Designing a nanobody against an Actinomycetota TIGR03792 family protein

The surface covered by the binder is a helical patch on a TIGR03792 family protein from Actinomycetota. It mixes hydrophobic side chains, such as leucine, valine and phenylalanine, with polar and charged ones. The binder is a nanobody, a single antibody domain whose framework carries the loops CDR1, CDR2 and CDR3.

Target sequence, which may be one domain of the protein: MNYSYVNGERRPVEVLIFQMDPAVVDEFITIDHEVWTLGEALMSSLSRIPFLSKEVWLDDSKPGEVTLVFVWDTQEEWDAVGETAFQQELQALFDSRFPHPIQLVRALHEESQMGIHRVTRFERID

Starting nanobody sequence: QVQLQESGGGLVQAGGSLRLSCAASGSTSDLLYMGWYRQAPGKQREFVAISYDDFAIYAGSVKGRFTISRDNAKNTVYLQMNSLEPEDTAVYYCNVLDDEDLYWGQGTQVTVSA

Modelled complex:
Amino acid sequence: MNYSYVNGERRPVEVLIFQMDPAVVDEFITIDHEVWTLGEALMSSLSRIPFLSKEVWLDDSKPGEVTLVFVWDTQEEWDAVGETAFQQELQALFDSRFPHPIQLVRALHEESQMGIHRVTRFERID
Amino acid sequence: QVQLQESGGGLVQAGGSLRLSCAASGSTSDLLYMGWYRQAPGKQREFVAISYDDFAIYAGSVKGRFTISRDNAKNTVYLQMNSLEPEDTAVYYCNVLDDEDLYWGQGTQVTVSA
């Protein structure tokens, strides 16, 4: 049995919860990956992807609600992604590819060493 | 695996032009992004231009002077660099992203003299 366990981390976490028409959720997941996930990975001109993971969660009891969960490597790398020159261009590309209303319902994130962050992680390997 | 080979670098006087090419070979059926980055001595590598689908995205410092283009039949990306300035002096790298990995070329030197 193989596993990893990490304790004592401080990995910034970002959680975004959106509401949209249930009929366009699958389209959103596709376009979010192609534009935002891959676009932000390309900002890792610093030699690596700035987030450790990005997940998309759905709740069957809340049709059309989509949750994005990021675990960023460091606050500095996350800040650098937000300050890049092409964030506005990624937004414009996304809007052109996904022309449907989206409402941000909730955002949870760490700000200035305050807020939600990952402290431990147990992961089965294999 | 994808292999990348840049070409077209060299020495040019300020105000001149160069065209860089980057040919991708190997398992190239799923290339999503092709792009250009550069690294000046003592600085971090920085974004220059990316070609995605029918869009191009440019760093603000090169907008209006540089043009990225792509020949999908040849799996080749180009960077047309006009109105070059000494500040454009760097090693220029192409990269591609497929649905598996990010691949980098070995780089081509561009030197712009005053």

Numbering runs sequentially along each chain and follows no antibody scheme. The patch includes target H33, E34, V35, L38, G39, L42 and M43 from one stretch of sequence, and F86, E89, L90, A92, L93 and R97 from another. Every structure and every effect on binding described here is computed, and none is measured.

Each trial makes one or more swaps in the nanobody and compares the result with the reference, the best design so far. The first reference is the starting design, which the prediction cannot place reliably on the target.

Trial 1 is Y33L, in CDR1, and predicted binding is weaker. Leucine keeps some hydrophobic character but gives up the aromatic ring and hydroxyl of tyrosine. Neither version has a dependable pose, so no particular contact can be blamed.

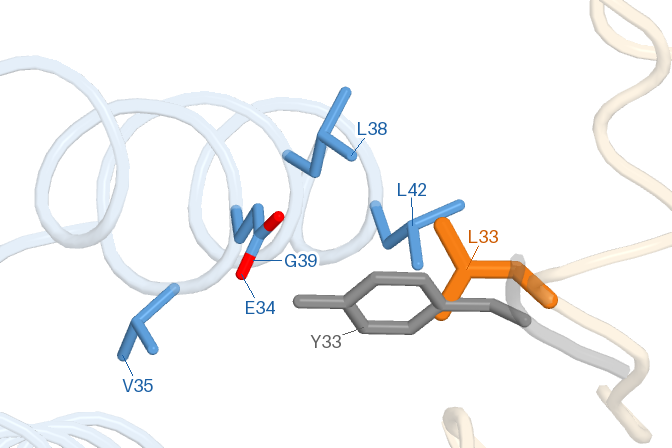
Y33L is shown near target E34, V35, L38, G39 and L42, with the old side chain gray, the new one orange and the target's residues blue. Each close-up shows one of several predicted models, with close polar atoms joined by dashes; some don't hold up in repeat predictions, and the text doesn't count them.

Trial 2, Y52G in CDR2, leaves computed binding about the same. A whole aromatic side chain disappears, but the nanobody's placement is uncertain with or without it. An uncertain complex says little about what a residue can contribute.

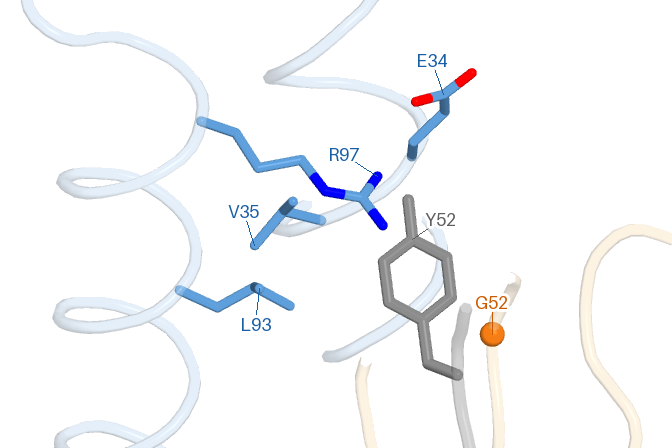
Y52G is shown with target E34, V35, L93 and R97.

Trial 3 combines Y33I/I57M, and expected affinity hardly moves. CDR1 receives a branched aliphatic side chain and CDR2 a more flexible one. The pose stays unresolved, and we cannot tell whether both swaps are neutral or one offsets the other.

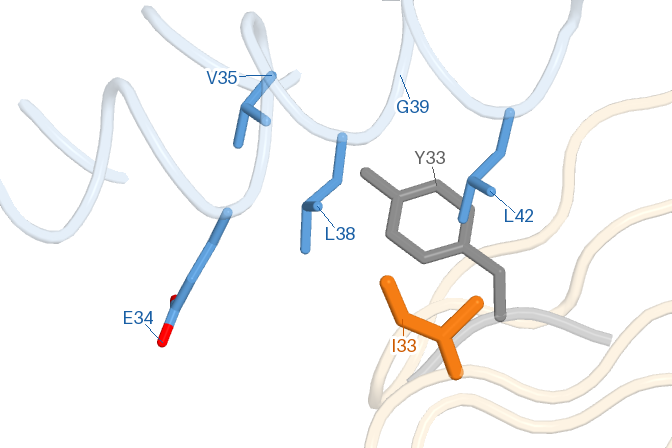
The Y33I swap appears beside target E34, V35, L38, G39 and L42.

In trial 4, L32V/Y52H makes no appreciable difference to predicted binding. The pair shortens a hydrophobic side chain in CDR1 and puts a smaller, more polar ring in CDR2. There is still no trustworthy interface to interpret.

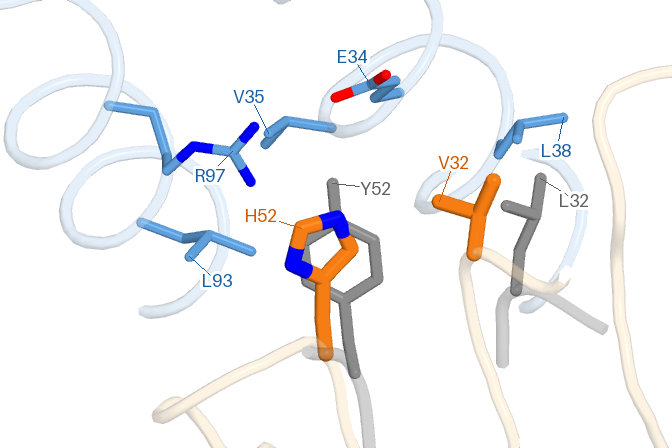
Y52H and L32V are drawn with target E34, V35, L38, L93 and R97.

With Y33S in trial 5, computed binding goes down. Serine retains a hydroxyl but almost none of tyrosine's bulk. This may mean that size matters here, although there are no reliable contacts to test the idea against.

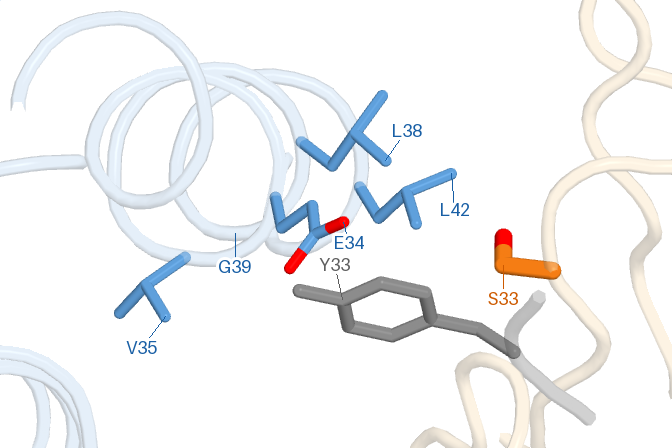
Y33S is shown alongside target E34, V35, L38, G39 and L42.

Trial 6, L32P/L102D, is predicted to impair binding. Proline constrains the CDR1 backbone, while aspartate puts a charge in place of a hydrophobic group in CDR3. Either could be costly, and the placement is too uncertain to say which. The starting design remains the reference.

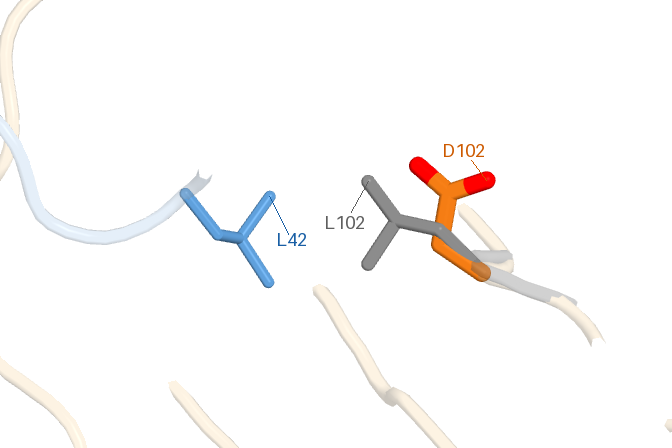
L102D is shown near target L42, with the old binder laid onto the new pose.

Trial 7 is Y33W, and predicted binding is far stronger. Where the tyrosine version had no settled position, the nanobody now takes up a defined one. Binder W33 forms a hydrogen bond to the backbone of target E34 and lies against target L38, G39, L42, L90 and L93, reaching both stretches of the patch.

Tryptophan offers a broad, flat double ring with an NH that can donate a hydrogen bond, and a glycine such as target G39 leaves room for a ring to approach a helix closely. That combination probably explains why tryptophan anchors the complex when tyrosine, leucine, isoleucine and serine do not. Y33W is carried forward into the new reference.

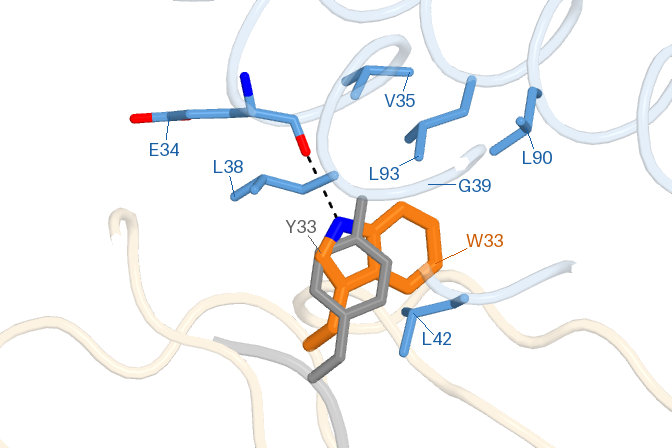
Y33W is shown among target E34, V35, L38, G39, L42, L90 and L93.

Trial 8, Y52D/L97F, is expected to reduce affinity greatly. In the reference, binder Y52 hydrogen bonds to target E34 and rests against E34, V35 and L93, while binder L97 in CDR3 meets target L38 and L42. After the swaps the defined pose is lost. Aspartate could be repelled by target E34, and phenylalanine could crowd the target leucines, but the paired result cannot separate these explanations.

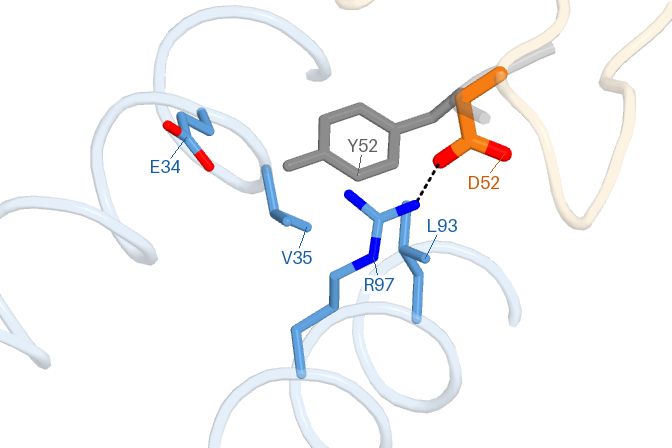
The Y52D swap is drawn with target E34, V35, L93 and R97.

Trial 9 makes L102Q, with computed binding essentially unchanged. The CDR3 leucine contacts target S47, whereas the glutamine only grazes target L42. Binder I50 also loses contact with target F86. Position 102 appears to be peripheral enough to accept a neutral polar side chain, but the swap is not kept.

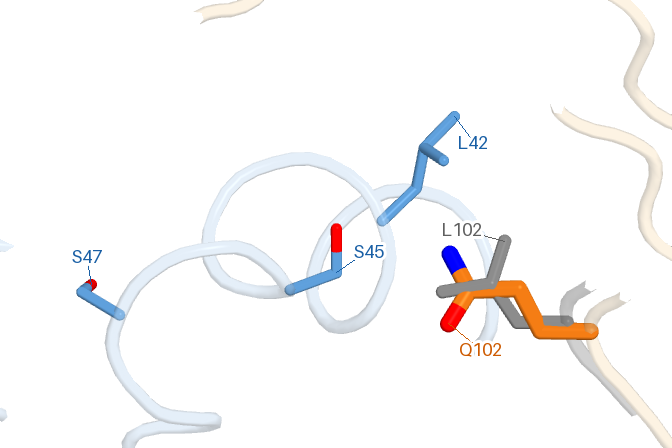
L102Q appears with target L42, S45 and S47.

In trial 10, the Y52T variant is predicted to bind much more weakly. The tyrosine's contacts with target E34, V35 and L93 give way to an uncertain pose. Threonine has a hydroxyl too, but presumably lacks the reach and surface of the ring. Removing Y52 made little difference before W33 was present, so the value of a residue can depend on whether the rest of the binder holds it against the target.

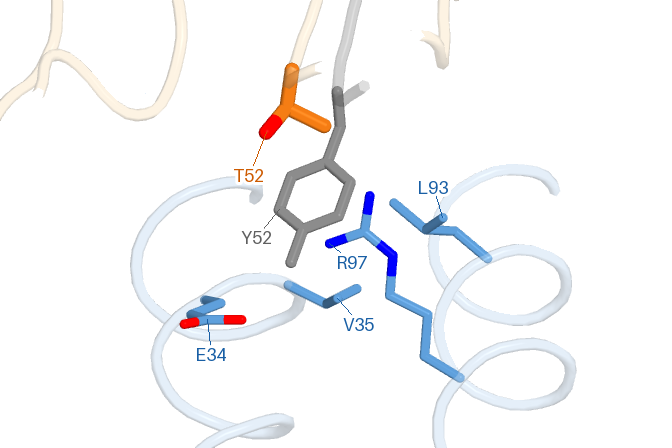
Y52T is shown facing target E34, V35, L93 and R97.

Trial 11 pairs L97I/E100D in CDR3, and computed binding goes up. Binder I97 meets target L38 and L42, just as the leucine did. Binder E100 had no consistent partner, but D100 touches target H33 and forms a hydrogen bond with it. The shorter aspartate may hold its carboxylate in a better position for the histidine. Since neither swap is tested alone, the gain belongs to the pair, and both enter the reference.

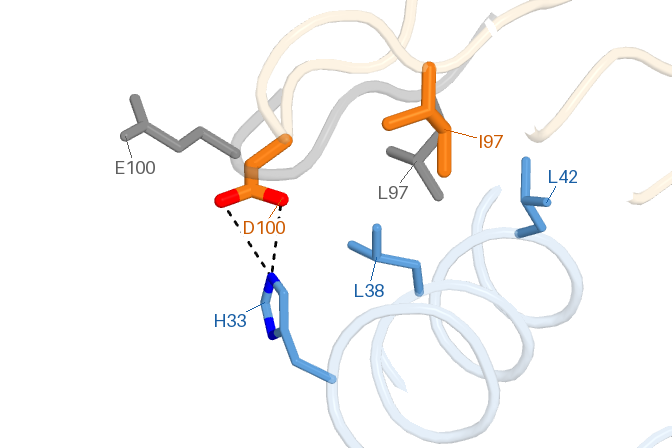
L97I and E100D are shown with target H33, L38 and L42.

Trial 12, I50T in CDR2, is expected to enhance affinity. Isoleucine contacts target L42 and F86, while threonine keeps only F86. Threonine is similarly branched but smaller and more polar, and might ease a tight fit, though the contacts do not explain the gain. T50 is carried forward with W33, I97 and D100.

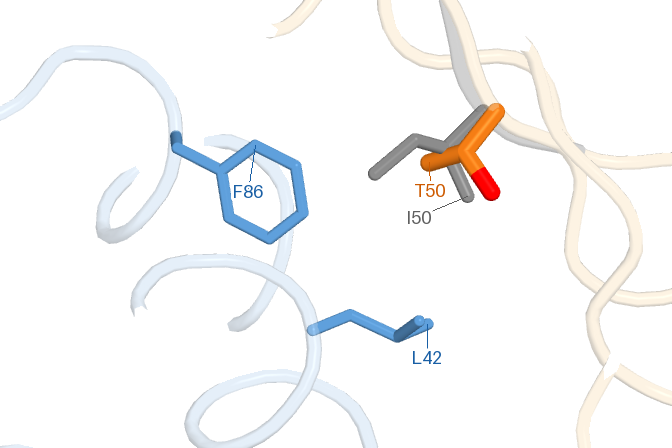
I50T is drawn next to target L42 and F86.

For F55L in trial 13, predicted binding is much weaker. This CDR2 phenylalanine covers target A92 and L93, and leucine reaches only L93. A new salt bridge between binder D53 and target R97 does not make up the difference. Hydrophobic character alone seems insufficient here, and the ring's breadth is probably what suits this part of the helix.

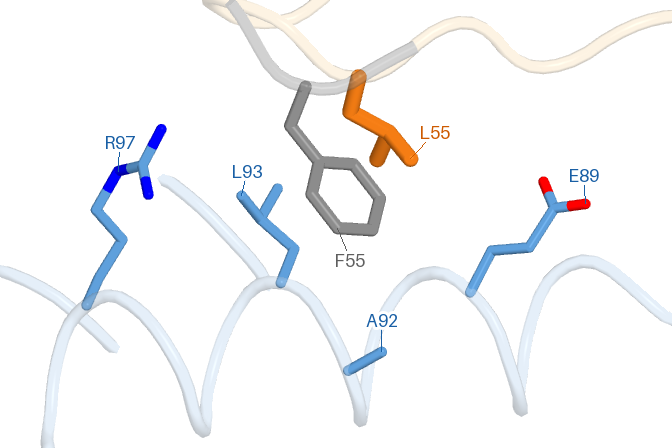
F55L is shown with target E89, A92, L93 and R97.

Trial 14 is D100G, which is predicted to impair binding. Glycine has no side chain to maintain the hydrogen bond and contact with target H33. Elsewhere, binder F47 and T50 pick up target M43 and binder F55 reaches target E89, without compensating. The result supports a useful role for the aspartate, although glycine may also loosen CDR3.

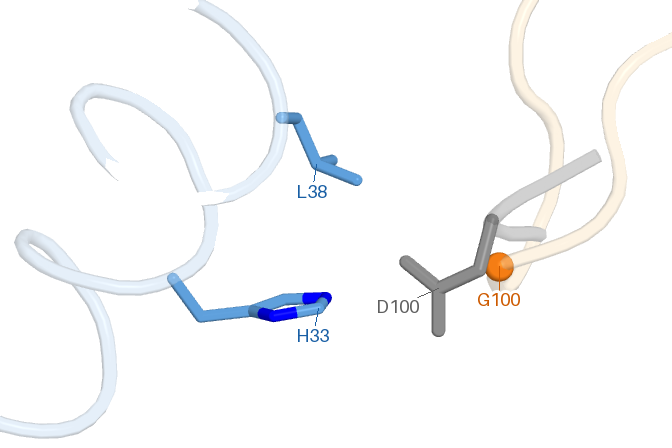
D100G appears near target H33 and L38.

Computed binding drops sharply in trial 15, with Y52V. In this reference the tyrosine hydrogen bonds to target E34 and lies against E34, V35, L93 and R97. Valine retains only L93. The disturbance spreads, as binder W33 loses target L90 and L93 and binder D54 loses its salt bridge to target R97. New contacts from W33 to target E34, and from binder F47 and T50 to target M43, suggest a shifted nanobody. Together with Y52T, this implies that the large ring helps seat its neighbors once W33 is in place.

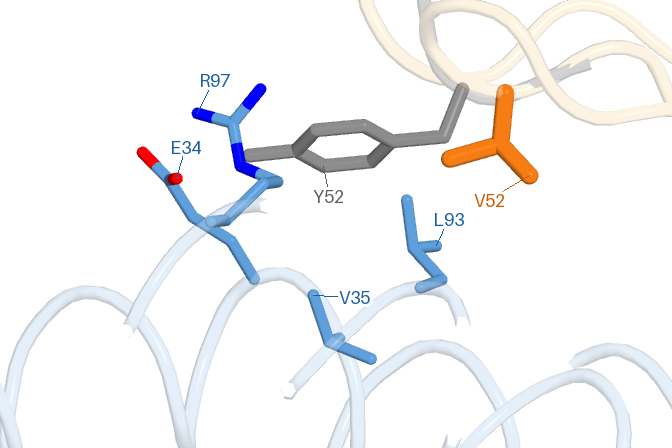
Y52V is drawn with target E34, V35, L93 and R97.

Trial 16, L32T in CDR1, has little effect on predicted binding. Leucine rests against target E34, which threonine only brushes. Binder F55 gains target E89, binder D100 comes near the like charge of target E34, and binder Y52 loses both its hydrogen bond to E34 and its contact with target V35. That hydrogen bond is therefore unlikely to be the whole reason Y52 matters. The reference keeps L32.

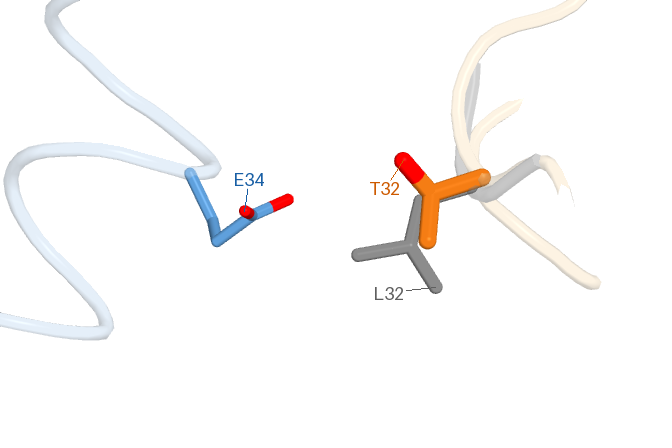
L32T is shown beside target E34.

Trial 17, F55K, is expected to reduce affinity substantially. Like leucine before it, lysine stays on target L93 but loses A92, and it forms no salt bridge with nearby target E89. Chemically different replacements giving up the same contact strengthen the inference that this position needs a broad ring.

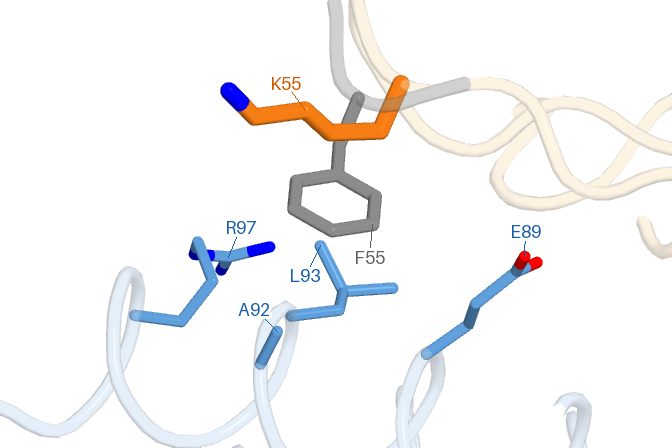
F55K is pictured with target E89, A92, L93 and R97.

With I57L in trial 18, the nanobody is predicted to bind more weakly. The CDR2 isoleucine contacts target F86 and E89, and leucine keeps only E89. Binder Y52 also loses target R97 and binder F55 loses target A92, despite a new salt bridge from binder D53 to R97 and a contact from F55 to E89. The two side chains are isomers, so the position of the branch is the likely cause.

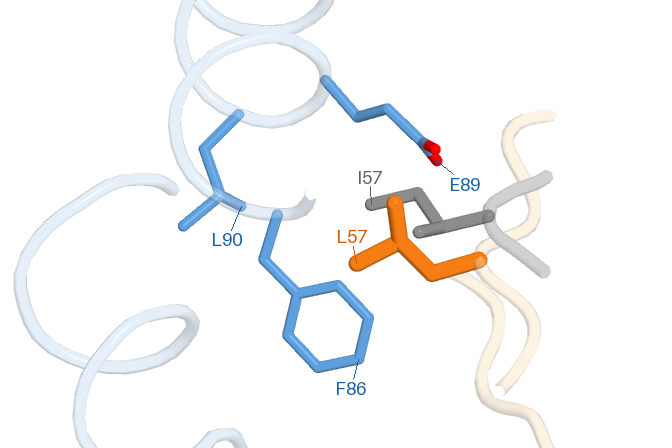
I57L is shown with target F86, E89 and L90.

The best design overall is the reference established in trial 12, carrying Y33W/I50T/L97I/E100D. Its predicted binding is far stronger than that of the start, though the modelled interface is only moderately confident.

Final nanobody sequence: QVQLQESGGGLVQAGGSLRLSCAASGSTSDLLWMGWYRQAPGKQREFVATSYDDFAIYAGSVKGRFTISRDNAKNTVYLQMNSLEPEDTAVYYCNVIDDDDLYWGQGTQVTVSA

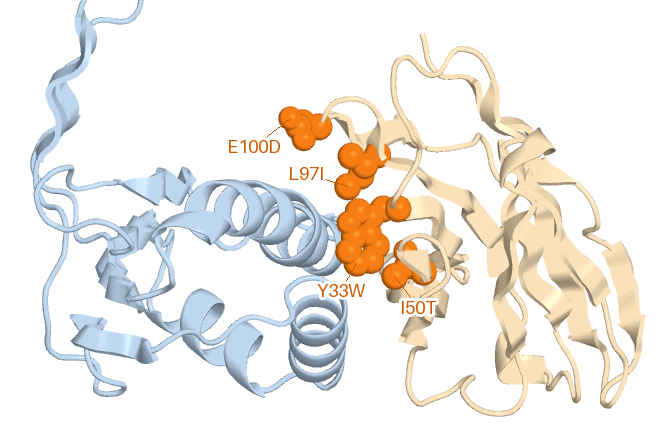
The whole final complex shows the target in pale blue and the binder in pale orange, with side chains that differ from the start as orange spheres.

Against this target, the predictions favor an interface built on aromatic side chains. Binder position 33 needs tryptophan, which spans target L38, G39, L42, L90 and L93 and hydrogen bonds to the E34 backbone. Tyrosine at binder position 52 covers target E34, V35, L93 and R97, and phenylalanine at 55 covers target A92 and L93.

Around these rings, the predictions favor isoleucine at binder position 57 and threonine at 50, both against target F86, an aliphatic side chain at 97 against target L38 and L42, and aspartate at 100 for target H33. The modelled interface also includes a salt bridge from binder D54 to target R97, a hydrogen bond from framework Y37 to the backbone of target L42, and framework F47 against target F86, although no trial swaps those residues. Binder positions 32 and 102 each tolerate a neutral polar replacement.

The changes to avoid, as far as these predictions go, are smaller side chains at binder position 33, loss of the ring at 52 or 55, leucine at 57 and glycine at 100. Extra contacts elsewhere, even a salt bridge, do not restore computed binding in these trials once the fit of the central rings is disturbed.